Side-chain requirements of a minibinder against ParG

A binder for this site on ParG, a protein from Cyanobacteriota, had to cover a largely helical surface on which hydrophobic side chains lie among charged ones, many of them glutamates. Burying such a surface is favourable only if the polar groups stripped of water find new partners. The effects reported here, structures and outcomes alike, are plausible predictions from modelling that have not been verified by experiment.

Target sequence: MSLCKNLGMAKETTMHVVIPAELKKEFKSSCVLEGVNMSQVVCELIQEWLDRRKAKTDKPNEPRNS

Starting binder, 83 residues: SEEEEEEGGAARALAFLLRLLSVPKDQVTEEEARRLAEEAKEIIPEIRRTLSSKTARVLVRIITTAVAKIAAAAGSSAVELLS

The predicted pose of the binder on its target:
């Protein structure tokens, strides 16, 4: 179940966020320097946050393609 | 309840970074910088434990850079930095 995030590439979308400019610069620079995708990092951060909240309640498995 | 501990590496790290960006660097003291560095030392292992190695490296780099900038600002007369 926790591996479904690796399979979410089939349908992509975008979102617009407003963040402090300094944070954005450091995030982008750090991703470049570590050789990782910004989108991958954002997805993992969001997933971790969602997993934490779901740990307080039952885990809904609705976002999967099944 | 311990919901605060469930803030996890990602949420905790981002909240910490926002606090670091809010530090008035022209007024930060050496003691404040040292305390922030110690807090970072506690947050970094949690990040490595909860996130993938690549994501953890990104967050650790961002945190370390932000803390170093604060330490440099605080210690313009004292070059002993938190690192």
């Amino acid at each position: 179940m926790s591996l479904c995030k690796n399979l979410g590439m089939a349908k992509e979308t975008t979102m617009h966020v407003v963040i402090p400019a300094e944070l954005k610069k450091e995030f982008k620079s750090s991703c470049v320097l570590e050789g990782v995708n910004m989108s991958q990092v954002v997805c993992e951060l969001i997933q971790e946050w969602l997993d934490r909240r779901k740990a307080k309640t039952d885990k809904p498995n609705e976002p999967r393609n099944s | 309840s311990e919901e605060e501990e469930e803030e996890g590496g990602a949420a905790r790290a981002l909240a910490f970074l926002l606090r670091l960006l809010s530090v008035p660097k022209d007024q930060v003291t050496e003691e404040e910088a040292r305390r922030l560095a110690e807090e970072a030392k506690e947050i970094i292992p949690e990040i490595r434990r909860t996130l993938s190695s690549k994501t953890a490296r990104v967050l650790v780099r961002i945190i370390t850079t932000a803390v170093a900038k604060i330490a440099a600002a605080a210690g313009s007369s004292a070059v002993e930095l938190l690192s």

Each variant was compared with its parent sequence, the best design up to that point. Substitutions always refer to the binder.

1. Thr55Leu and Lys69Arg were introduced together in helix 4. Thr55 had hydrogen-bonded to target Glu44 and rested against Leu45, while Lys69 had formed a salt bridge with target Glu26. The variant was predicted to bind far worse. No reliable binding arrangement emerged. Leucine cannot hydrogen-bond through its side chain, whereas arginine retains lysine's charge, making position 55 the likelier, though unproven, cause.

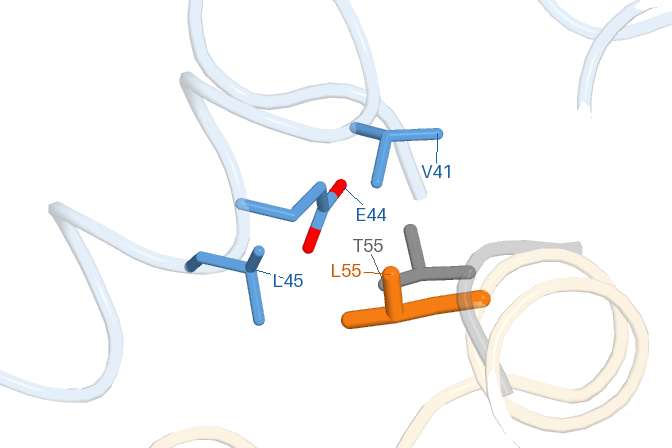
Thr55Leu near target Val41, Glu44 and Leu45, with the old side chain gray, the new one orange and target residues blue. The close-ups each come from a single predicted structure, whose polar contacts are dashed; the text counts only contacts that most of the models share.

2. Thr55Tyr alone replaced the same threonine beside target Glu44 and Leu45. The modelled interaction became much weaker, and the binder could not be placed with confidence. Tyrosine has a hydroxyl but carries it beyond a bulky ring, suggesting that this position needed a small side chain with its donor near the backbone.

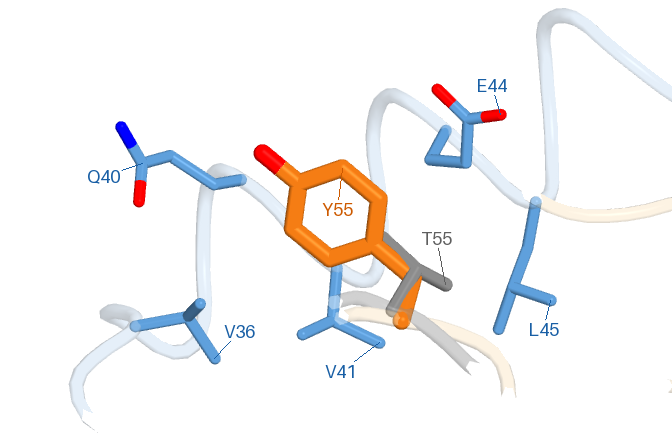
Thr55Tyr with target Val36, Gln40, Val41, Glu44 and Leu45.

3. Thr50Tyr altered a helix 3 residue that had only grazed target Glu48. It was predicted to be neutral and was not retained. The tyrosine brushed target Glu48 and Arg52, and binder Thr65 gained contact with target Glu26. At the interface's edge, the ring probably found room but little surface to bury.

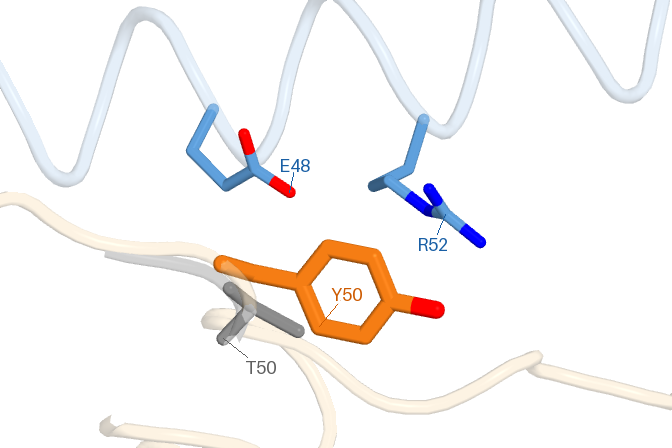
Thr50Tyr with target Glu48 and Arg52.

4. Glu7Leu replaced a helix 1 glutamate in marginal contact with target Arg52. The modelled interaction grew stronger, and the variant became the parent sequence. Leu7 made no persistent contact with ParG, so contacts did not explain the gain. Removing a negative charge near an acidic surface may have helped.

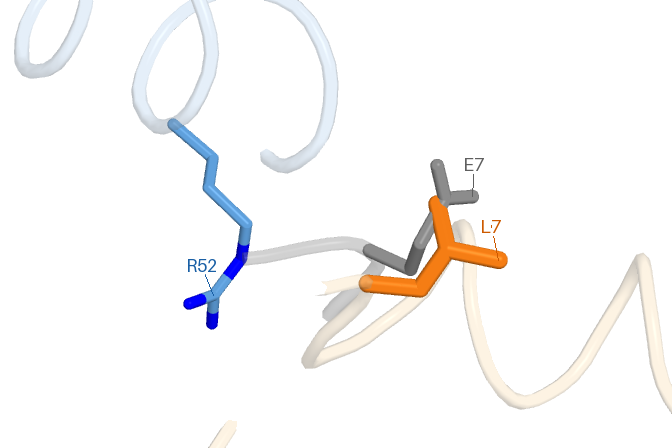
Glu7Leu with target Arg52.

5. Leu59Ala shortened a helix 4 side chain that had leaned on target Leu45. This was predicted to be strongly deleterious. Ala59 no longer reached the target, and binder Thr50 lost its contact with target Glu48. Truncation probably left a gap in the hydrophobic packing around target Leu45.

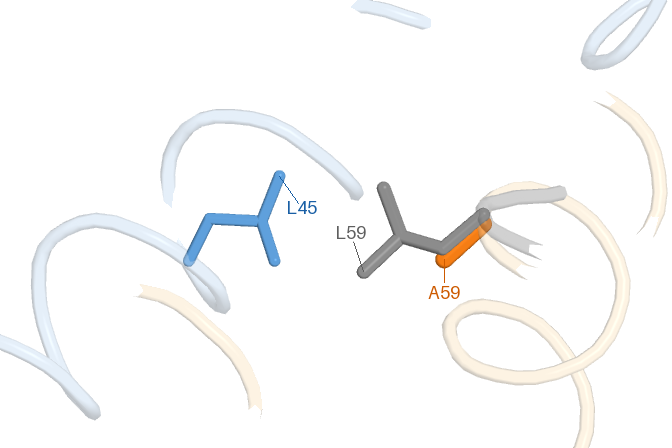
Leu59Ala with target Leu45.

6. Ala11Arg, in helix 2, accompanied Arg57Tyr, in helix 4. Ala11 had lightly touched target Glu48 and Trp49, and Arg57 had formed a salt bridge with target Glu34. Predicted binding fell sharply, leaving no dependable model of the complex. Crowding at position 11, the tyrosine's bulk or the lost ion pair could each have been responsible.

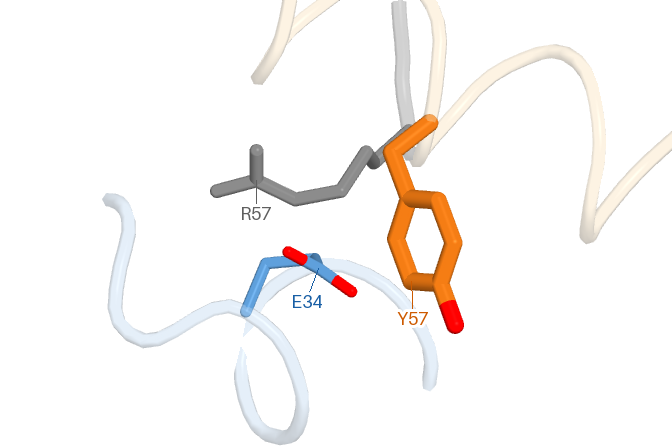
Arg57Tyr with target Glu34.

7. Ala11Leu was paired with Arg61Lys. The alanine had lain at the edge of target Glu48 and Trp49, while Arg61, in helix 4, had contacted target Ser30 and Leu33 and paired with Glu34. The variant was predicted to bind much worse, again without a credible docked structure. Enlargement of Ala11 was common to this variant and the last, hinting at limited space, although lysine may also have been a poor replacement for arginine's broad guanidinium group.

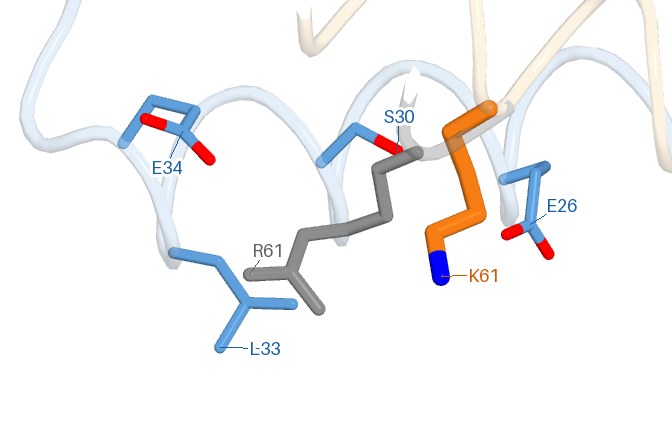
Arg61Lys with target Glu26, Ser30, Leu33 and Glu34.

8. Ala11Gly and Leu21His both lay in helix 2, where Ala11 had skimmed target Glu48 and Trp49 and Leu21 had met target Pro20 and Leu23. The pair was predicted to be beneficial and was carried forward. Gly11 kept a faint contact with Trp49, while His21 lay against Pro20, Glu22 and Leu23. A flat, polar ring may have suited this mixed patch, or glycine may have relieved crowding; neither was tested alone.

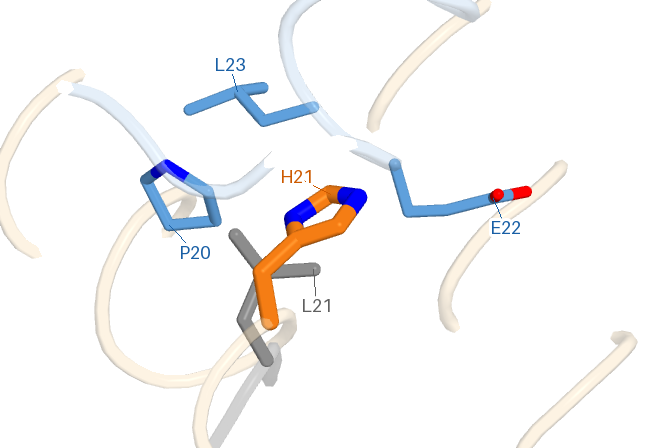
Leu21His with target Pro20, Glu22 and Leu23.

9. Leu18Val and Arg57Gly shortened a helix 2 residue touching target Pro20 and the arginine paired with target Glu34. The modelled interaction was essentially unchanged, and the parent sequence stood. Val18 and His21 lost Pro20, and Gly57 scarcely reached Glu34. However, binder Lys54 gained a hydrogen bond to the Glu34 backbone, Arg61 packed against Glu34, and Val58 met target Val41. These neighbours may have compensated, and the lost salt bridge alone now seemed an unlikely explanation for variant 6.

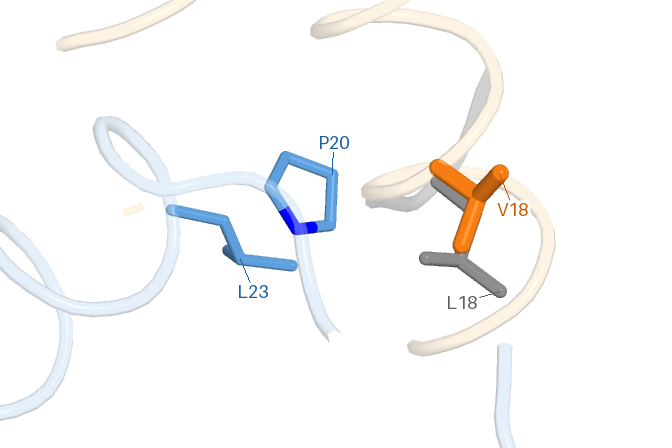
Leu18Val with target Pro20 and Leu23.

10. Ile62Lys changed a helix 4 residue seated against target Glu26 and Phe27. A large loss of binding was predicted, and no trustworthy complex was obtained. Although Glu26 offered a potential ionic partner, the result suggested that this position needed nonpolar contact with Phe27, where a charge would be costly to bury.

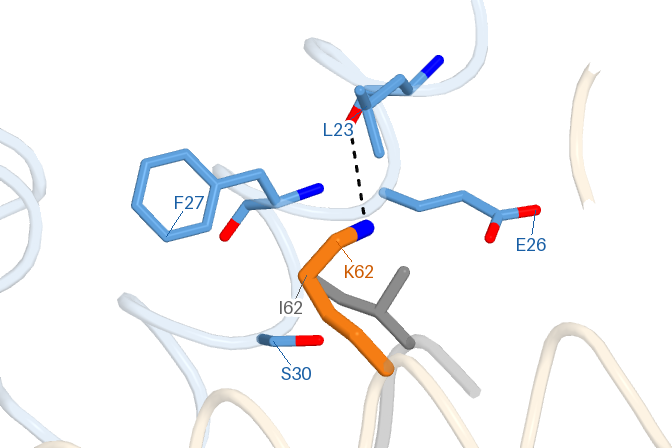
Ile62Lys with target Leu23, Glu26, Phe27 and Ser30.

11. Leu7Ala was combined with Leu51Ile. Leu7 had by now come to brush target Trp49 and Arg52, and Leu51, in the loop before helix 4, had covered target Glu44, Leu45 and Glu48. The variant was predicted to bind worse. Ala7 only grazed Arg52, Ile51 retained just Leu45, and binder Ser52 lost its backbone hydrogen bond to Glu44. Branching nearer the backbone may have disturbed the loop, though Ala7 could also have contributed.

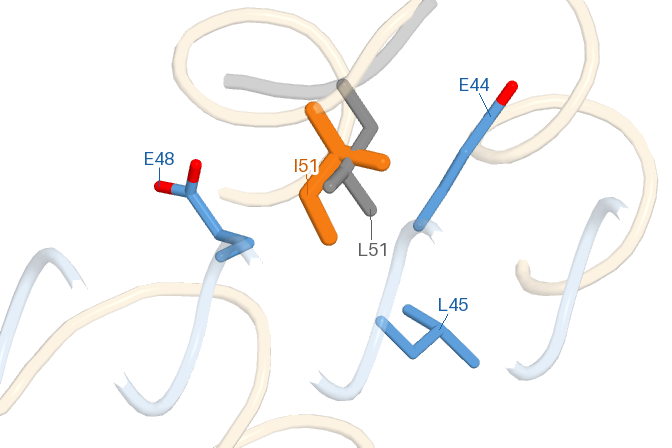
Leu51Ile with target Glu44, Leu45 and Glu48.

12. Glu6Ser and Lys69Pro replaced salt-bridging residues: Glu6, in helix 1, had paired with target Lys56, and Lys69 with target Glu22 and Glu26. The modelled interaction weakened. Ser6 still met Lys56, now through a hydrogen bond, and binder Leu17 reached target Leu23, but Pro69 made no lasting contact. The missing ion pairs, or distortion of helix 4 by proline, could have accounted for the decline.

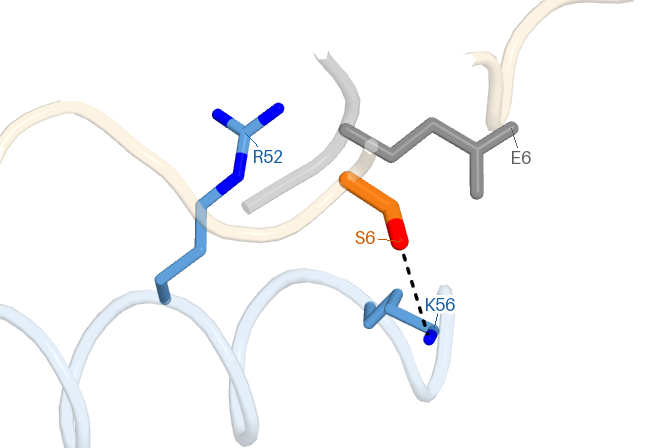
Glu6Ser with target Arg52 and Lys56.

13. Glu5Val changed a helix 1 residue with no regular target contact, and Lys54Val a helix 4 residue resting on target Val36. Together they were predicted to be neutral and were not adopted. Val5 stayed clear of ParG, while Val54 preserved the Val36 contact, which probably relied on hydrocarbon rather than charge.

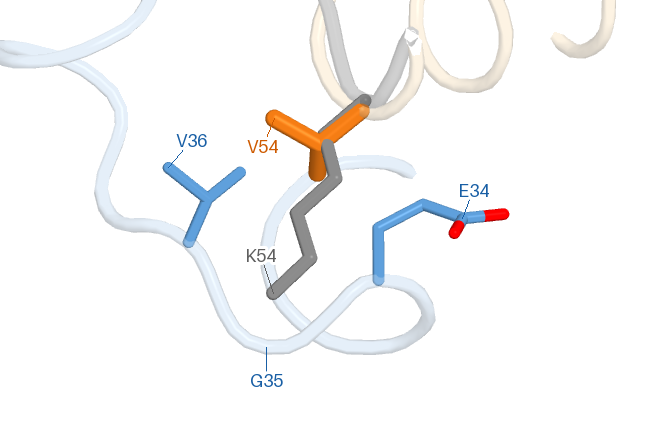
Lys54Val with target Glu34, Gly35 and Val36.

14. Ile62Met and Lys69Arg replaced the isoleucine on target Glu26 and Phe27 and the lysine bridging target Glu22 and Glu26. Predicted binding stayed about level, so the parent sequence was kept. Both new residues reproduced those contacts. Binder Val58 and Arg61 gained packing against target Val36 and Glu34, respectively, while His21 lost target Pro20. Conserving hydrophobicity at 62 and charge at 69 apparently sufficed, further implicating Thr55Leu in variant 1.

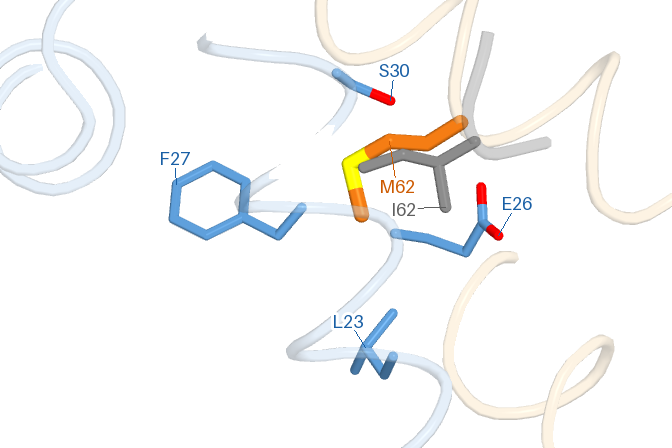
Ile62Met with target Leu23, Glu26, Phe27 and Ser30.

15. Gly9Ala and Leu14Met altered helix 2, where Gly9 had skirted target Glu48 and Leu14 had contacted target Leu45. The variant was predicted to bind better and became the parent sequence. Ala9 had no stable target contact and Met14 kept Leu45, while binder Ala10 gained target Trp49 and Leu17 gained target Leu23. Alanine may have steadied the helix, or flexible methionine may have let it settle closer.

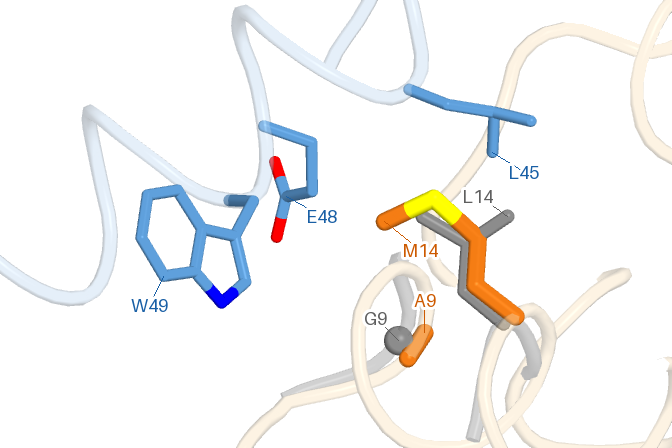
Leu14Met and Gly9Ala with target Leu45, Glu48 and Trp49.

16. His21Ile replaced the ring lying against target Pro20, Glu22 and Leu23. The modelled interaction became far weaker. Ile21 kept Glu22 and Leu23 but not Pro20, and although binder Val58 gained target Val36, helix 2 lost the contacts of Ala10 with Trp49, Met14 with Leu45 and Leu17 with Leu23. Since leucine had been tolerated here, isoleucine's β-branched shape, rather than its hydrophobicity, may have displaced the helix.

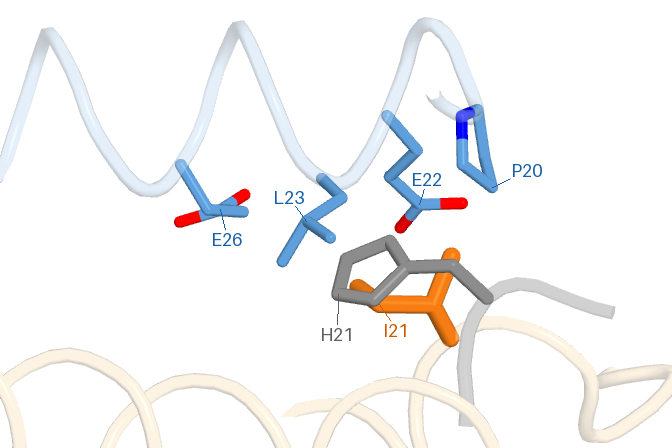
His21Ile with target Pro20, Glu22, Leu23 and Glu26.

The best design was therefore variant 15, carrying Glu7Leu, Gly9Ala, Ala11Gly, Leu14Met and Leu21His. It was predicted to bind far better than the starting binder, with a confidently modelled interface.

Final sequence: SEEEEELGAAGRAMAFLLRLHSVPKDQVTEEEARRLAEEAKEIIPEIRRTLSSKTARVLVRIITTAVAKIAAAAGSSAVELLS

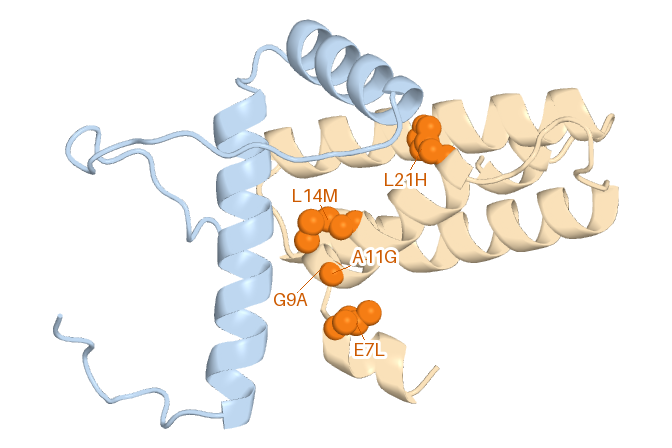
The final complex, with the target pale blue, the binder pale orange and side chains that differ from the start as orange spheres.

Overall, the predictions favoured hydrophobic cover of target Leu45 by binder Met14, Leu51 and Leu59, and of target Phe27 by Val58 and isoleucine or methionine at 62. They favoured a small hydrogen-bonding residue, Thr55, at target Glu44, supported by Ser52. Positive side chains matched the other glutamates, with Arg61 at target Glu34 and lysine or arginine at 69 near target Glu22 and Glu26. Helix 2 fared best with glycine at 11 and histidine at 21, each adopted alongside the other, whereas positions 5, 18, 50, 54 and 57 tolerated some change. The clearest things to avoid were bulk at 55, truncation at 59, lysine at 62 and isoleucine at 21. Evidence from paired substitutions also argued, less firmly, against large residues at 11, isoleucine at 51 and proline at 69.